Q: The target is an isocitrate/isopropylmalate family dehydrogenase from Methanothermobacter sp., possibly a single domain of it: GSAPQIAGKNIANPTAMILTTTLMLKHLNKTQEAQKIQEALERTLLKGIMTPDLGGSASTMEMARAVKEELDNLDKN

The starting design is an 80-residue minibinder: MTTAEILTAMIIGPAKKTMEQAGLPITLENVDGVMDTFEEHVKLLLEDIYPESDPKYILIMRRLNRAQELLREEDKELAQ

The predicted pose of the binder on its target:
Amino acid sequence: GSAPQIAGKNIANPTAMILTTTLMLKHLNKTQEAQKIQEALERTLLKGIMTPDLGGSASTMEMARAVKEELDNLDKN
Amino acid sequence: MTTAEILTAMIIGPAKKTMEQAGLPITLENVDGVMDTFEEHVKLLLEDIYPESDPKYILIMRRLNRAQELLREEDKELAQ
């Protein structure tokens, strides 16, 4: 359409969706997995890989994929 | 509240917040865009936690769809 799907594009901050996933997982008794996702998000933010509304230059999907990469790094525990 | 209702409520708030922070009104187009993004990110994060056949994976996907239905109904009610 004339207005691109902003939420699915470069400007939508994925943090709310990521945190929602951690809350759902905690409710479903996957607390360790939720904690790892929350830690992965924190590490991603510390690296500055974040959307423009947070001061970075990452697209929505670039930030989300960076969180997934940090999560993979944490799976050794 | 049931687990299904709790999960649905957990999704609705952040979906509305995402639209509000982006300056987007709650319309069918914006709801569908936000919920497509939520689904994509949730699938990515759940990839190594639940197989797609797991009842909990299926439950989460159904709650995303249910939240989308409820958000779409709010638009219809406001348009009356």

Where do the two meet?

A: Mostly along the target's helices. The binder's first helix lays Leu7, Met10 and Ile11 against target Met24, and its third brings Ile60 to target Met24 and Leu28. Its second helix covers target Met17, Ile18, Leu25 and Ala64, and Asp48 in the following loop forms a salt bridge with target Lys68. These structures are modeled, so every effect on binding is a prediction, not a measurement.

Q: What happens when binder Asp75 is changed to Ala?

A: Predicted binding is improved, and this mutant becomes the parent sequence. Neither residue, on the third helix, keeps a steady contact with the target. The substitution removes a negative charge, and alanine generally favors helices, but the contacts do not explain the gain.

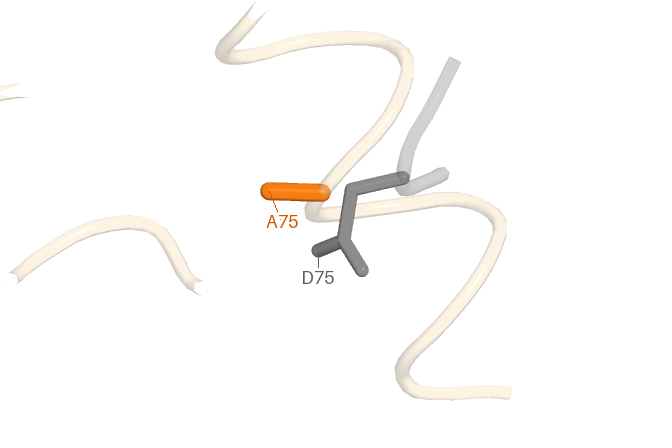
Binder Asp75 to Ala, with the old side chain gray and the new one orange; target residues, blue in other close-ups, are too distant to appear. The close-ups each come from a single predicted structure, whose polar contacts are dashed; a bond that most other predictions lack is treated as absent in the text.

Q: How does Leu7 to Ile fare in the binder's first helix?

A: It leaves predicted binding about unchanged. Leucine rests against target Met24, while isoleucine reaches both Met24 and Leu28. The added hydrophobic contact brings no clear advantage, so the parent sequence keeps Leu7.

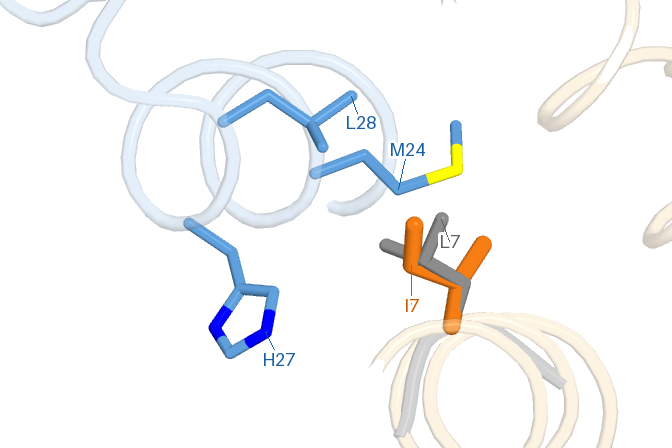
Binder Leu7 to Ile, beside target Met24, His27 and Leu28.

Q: And Pro14 to Gly, in the same helix?

A: Predicted binding is greatly improved. Proline sits against target Ala16 and Thr20, which glycine only grazes. Around it, binder Lys17 gains contact with target Ala16, and binder Thr18 and Thr37 with target Met17, although binder Met10 loses target His27 and binder His41 loses target Met61.

Proline lacks the backbone NH needed for a helical hydrogen bond, and its ring takes up room. Removing it may relieve strain or let the helix settle closer to the target. Gly14 joins Ala75 in the parent sequence.

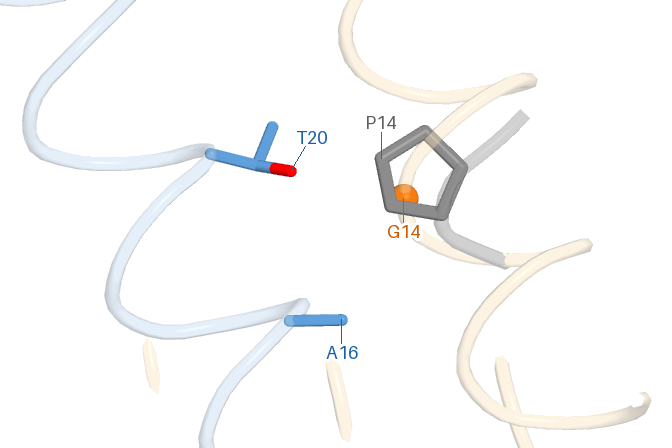
Binder Pro14 to Gly, opposite target Ala16 and Thr20.

Q: What about binder Lys17 to Met?

A: This substitution is predicted to be harmless, but it is not kept. Both side chains lean from the first helix onto target Ala16, which suggests that the contact uses lysine's carbon chain more than its charge.

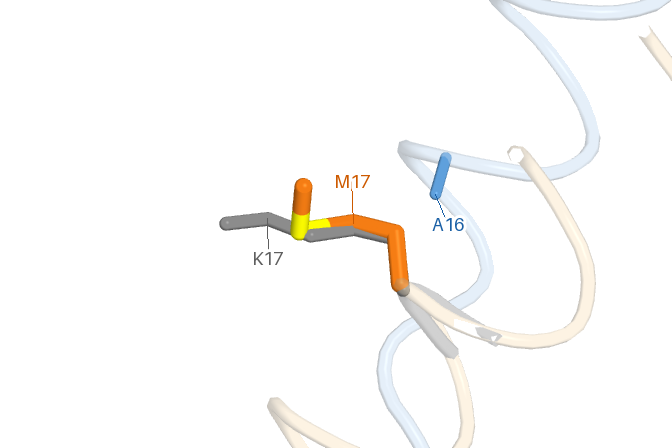
Binder Lys17 to Met, next to target Ala16.

Q: What does Leu24 to Ile do in the loop after that helix?

A: Predicted binding is essentially unchanged. The contact moves from target Ala7 to neighboring Ile6, apparently an even trade between nonpolar partners. Binder Leu24 stays.

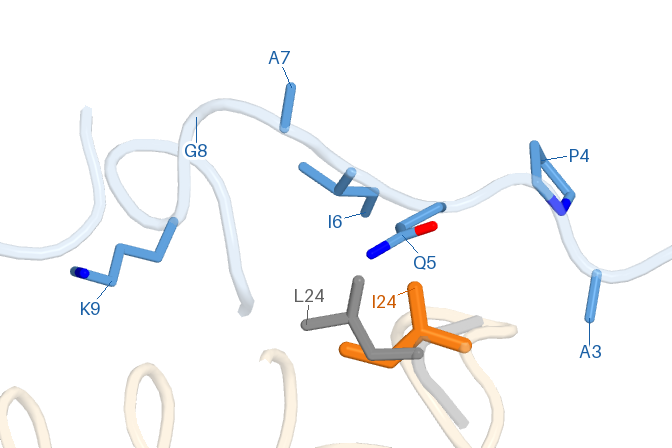
Binder Leu24 to Ile, with the target stretch from Ala3 to Lys9.

Q: And Gly33 to Tyr, in the binder's second helix?

A: The mutant's predicted binding is about unchanged. Glycine has no lasting contact, whereas tyrosine lies against target Lys9 and hydrogen bonds to its backbone. Binder Glu29 also gains a salt bridge to that lysine, binder Ala22 meets target Ala12, and binder Glu40 meets target Met61. The contacts do not reveal why these additions bring no benefit, and Gly33 is retained.

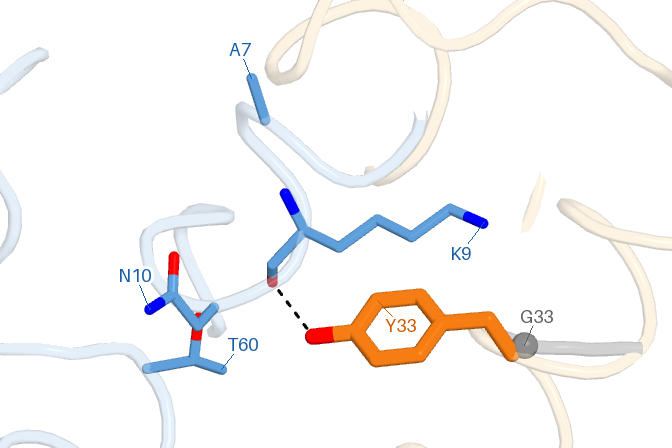
Binder Gly33 to Tyr, near target Ala7, Lys9, Asn10 and Thr60.

Q: How does binder Met10 to Leu compare?

A: It is predicted to be harmless. Leucine reaches from the first helix to target Leu23 and Met24 just as methionine does, so a similar hydrophobic side chain seems to serve equally well. Met10 remains.

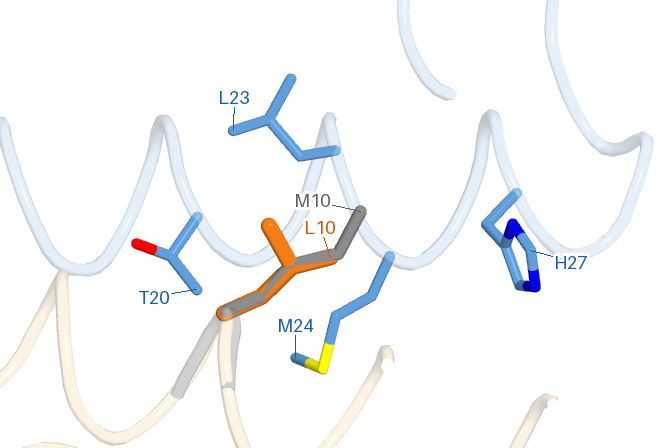
Binder Met10 to Leu, among target Thr20, Leu23, Met24 and His27.

Q: What about its neighbor, Ile11 to Asp?

A: Predicted binding is sharply reduced. Isoleucine presses against target Met24; aspartate instead touches and hydrogen bonds to target Thr20, and the binder shifts position. Binder Met10 slides from target Met24 to Thr20, binder Ile6 loses target His27, and binder Lys17 loses target Ala16. New contacts from binder Leu7 to target Leu23 and binder Thr18 to target Ala12 do not compensate.

The likely cause is a charge placed against a hydrophobic patch, where a hydrogen bond cannot repay the cost of shedding water. The parent sequence keeps Ile11.

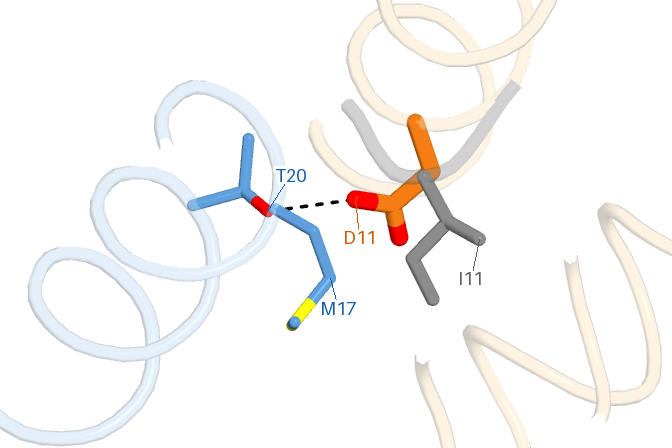
Binder Ile11 to Asp near target Met17 and Thr20, with the old binder overlaid on the new pose.

Q: What comes of Val31 to Met in the binder's second helix?

A: Predicted binding is effectively unchanged. Neither side chain engages the target steadily, and Val31 stays.

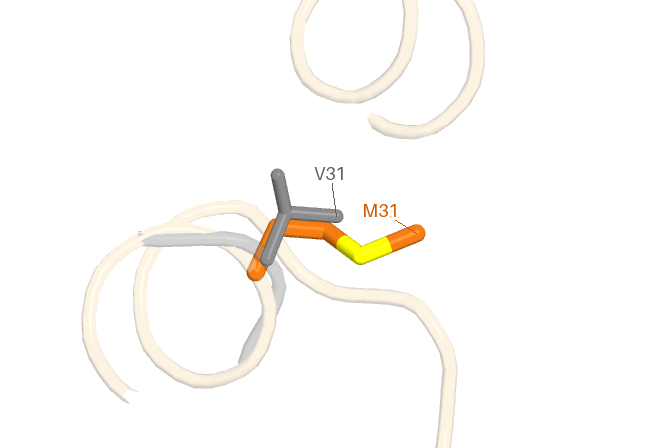
Binder Val31 to Met, with no target residue near enough to show.

Q: And Thr37 to Ser, farther along that helix?

A: Serine is predicted to be harmless, though it is not adopted. Both residues touch target Met17, so threonine's extra methyl group appears dispensable.

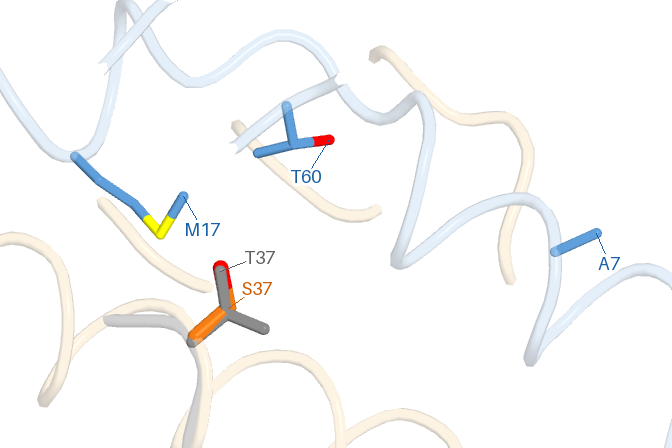
Binder Thr37 to Ser, with target Ala7, Met17 and Thr60.

Q: What does binder Glu29 to Trp do?

A: It leaves predicted binding roughly unchanged. Glutamate, early in the second helix, rests on target Gln5, while the much larger tryptophan only brushes target Ala7. The ring seems to find little to bury itself against, and Glu29 is retained.

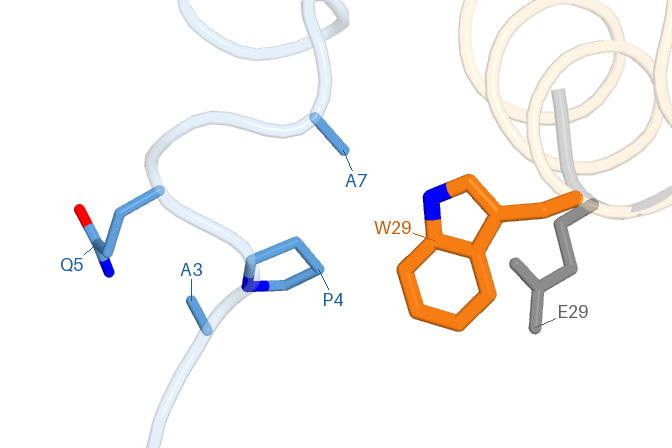
Binder Glu29 to Trp, near target Ala3, Pro4, Gln5 and Ala7.

Q: And Glu29 to Gln?

A: That is also predicted to be harmless. Glutamine has a similar size but no charge, and the contact with target Gln5 lapses without evident cost. The parent sequence stays as it is.

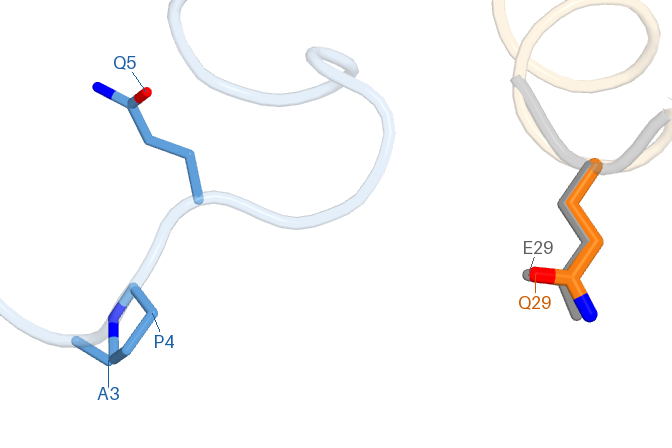
Binder Glu29 to Gln, beside target Ala3, Pro4 and Gln5.

Q: How about Asp48 to Tyr, in the loop after the binder's second helix?

A: This substitution is predicted to be harmful. Aspartate forms a salt bridge with target Lys68, despite lying near the like charges of target Asp72 and Asp75. Tyrosine merely skims target Asp75. Losing the salt bridge probably outweighs any relief from repulsion, so Asp48 is kept.

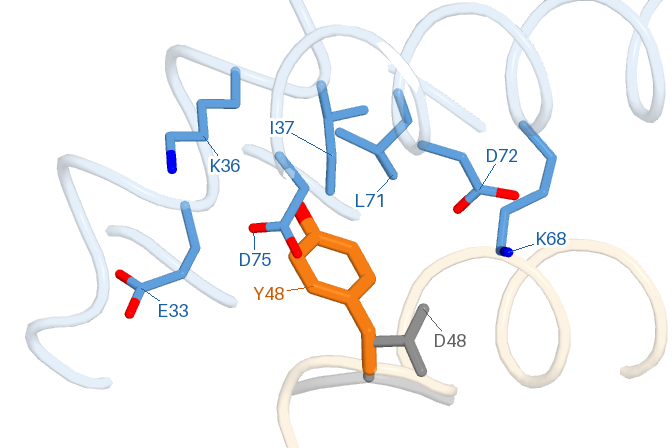
Binder Asp48 to Tyr, with target residues including Lys68, Asp72 and Asp75.

Q: What happens with binder Leu46 to Val?

A: Predicted binding is about unchanged. The shorter valine still reaches from the second helix to target Leu25, although binder Ile60 loses touch with target Met24. That loss appears tolerable, but Leu46 remains.

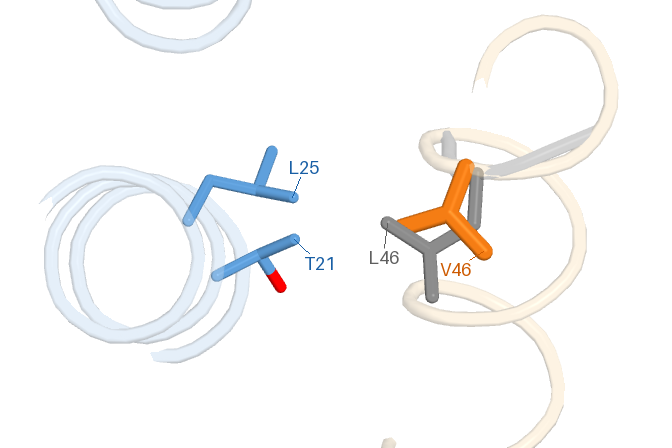
Binder Leu46 to Val, facing target Thr21 and Leu25.

Q: And binder Glu29 to Asp?

A: Aspartate is predicted to be harmless and is not carried forward. It keeps the charge but loses the steady contact with target Gln5. With tryptophan, glutamine and aspartate all tolerated, this position probably contributes little.

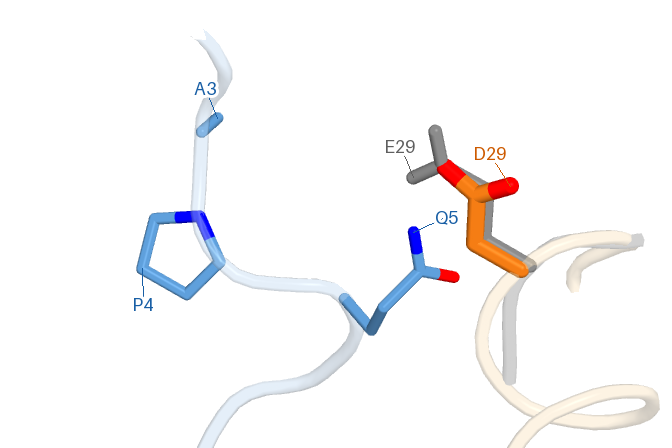
Binder Glu29 to Asp, near target Ala3, Pro4 and Gln5.

Q: What about Thr18 to Gln in the binder's first helix?

A: Predicted binding is reduced. Glutamine preserves threonine's contact with target Met17 and adds a hydrogen bond to the backbone of target Asn13, so the contacts alone do not account for the decline. A longer polar side chain may fit awkwardly where the helix runs close to the target. Thr18 stays.

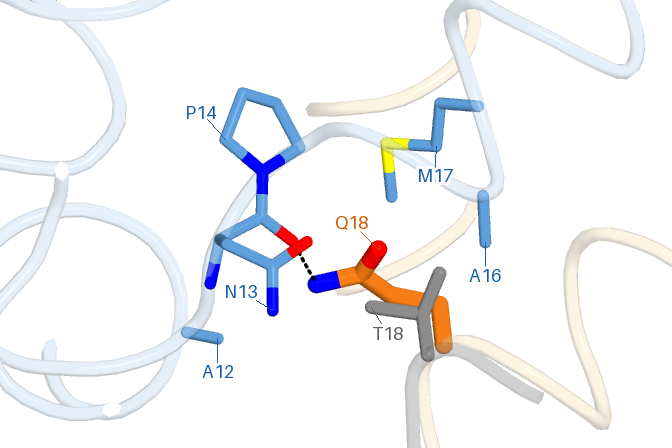
Binder Thr18 to Gln, with target Ala12, Asn13, Pro14, Ala16 and Met17.

Q: How does His41 to Ile fare in the binder's second helix?

A: It is predicted to be helpful. Histidine contacts target Pro14, Met17 and Ala64; isoleucine keeps the latter two and exchanges Pro14 for Met61. Binder Glu40 also comes against target Met61. These target side chains are nonpolar, so a branched hydrocarbon plausibly suits them better than a polar ring. Ile41 enters the parent sequence.

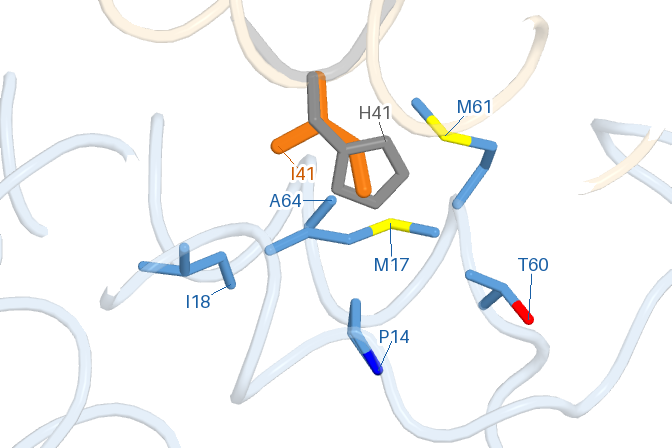
Binder His41 to Ile, amid target residues including Pro14, Met17, Met61 and Ala64.

Q: And Glu40 to Asn, right beside it?

A: Predicted binding is essentially unchanged. Glutamate lies along target Met61, which the shorter asparagine hardly reaches, suggesting that this contact matters little. Glu40 is retained.

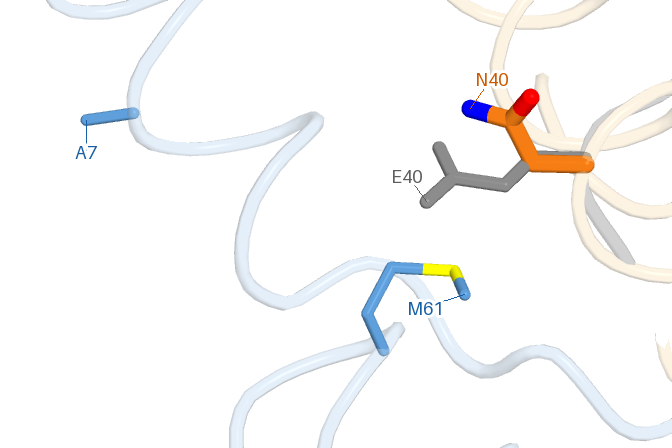
Binder Glu40 to Asn, with target Ala7 and Met61.

Q: What does binder Met10 to Tyr do?

A: Tyrosine is predicted to be harmless. It maintains methionine's contacts with target Leu23 and Met24, while binder Leu7 picks up target His27. The position seems to accept an aromatic ring as well as an aliphatic chain, but with no clear gain, Met10 stays.

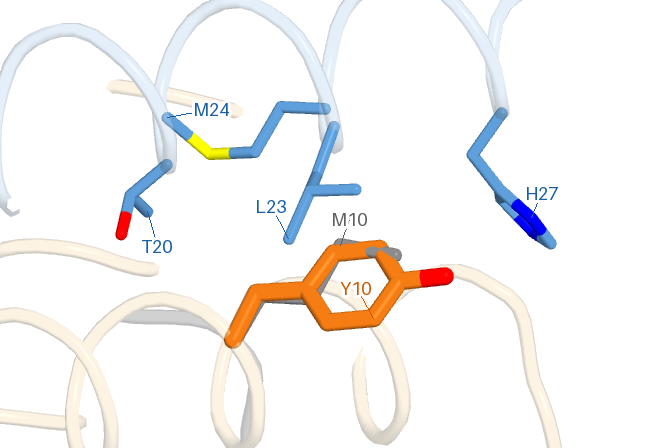
Binder Met10 to Tyr, beside target Thr20, Leu23, Met24 and His27.

Q: Which sequence comes out best overall?

A: The one combining Pro14 to Gly, His41 to Ile and Asp75 to Ala. Its predicted binding is greatly improved over the start, and its interface is modeled with confidence.

Its sequence is: MTTAEILTAMIIGGAKKTMEQAGLPITLENVDGVMDTFEEIVKLLLEDIYPESDPKYILIMRRLNRAQELLREEAKELAQ

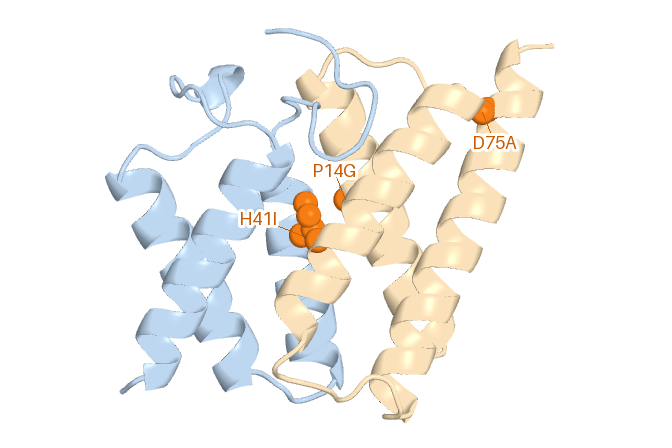
The whole final complex, with the target pale blue, the binder pale orange and the substitutions at binder positions 14, 41 and 75 as orange spheres.

Q: What does this target want from a binder?

A: The predictions favor hydrophobic coverage of its helices. Binder Leu7, Met10, Ile11 and Ile60 gather around target Met24, binder Phe38 and Ile41 cover target Met17, and binder Leu44, Leu45 and Leu46 extend the surface over target Ala64, Ile18 and Leu25. On the binder, they prefer glycine to proline at 14, compact threonine to glutamine at 18, and isoleucine to histidine at 41. They also favor aspartate at 48, paired with target Lys68, and alanine over aspartate at binder position 75, away from the interface.

Binder positions 7, 10 and 46 accept the other hydrophobic side chains tried, and 17, 24, 29, 31, 33, 37 and 40 also tolerate change. The predictions argue against putting an acid in place of Ile11, trading the Asp48 salt bridge for an aromatic ring, or assuming that an extra hydrogen bond makes a better fit.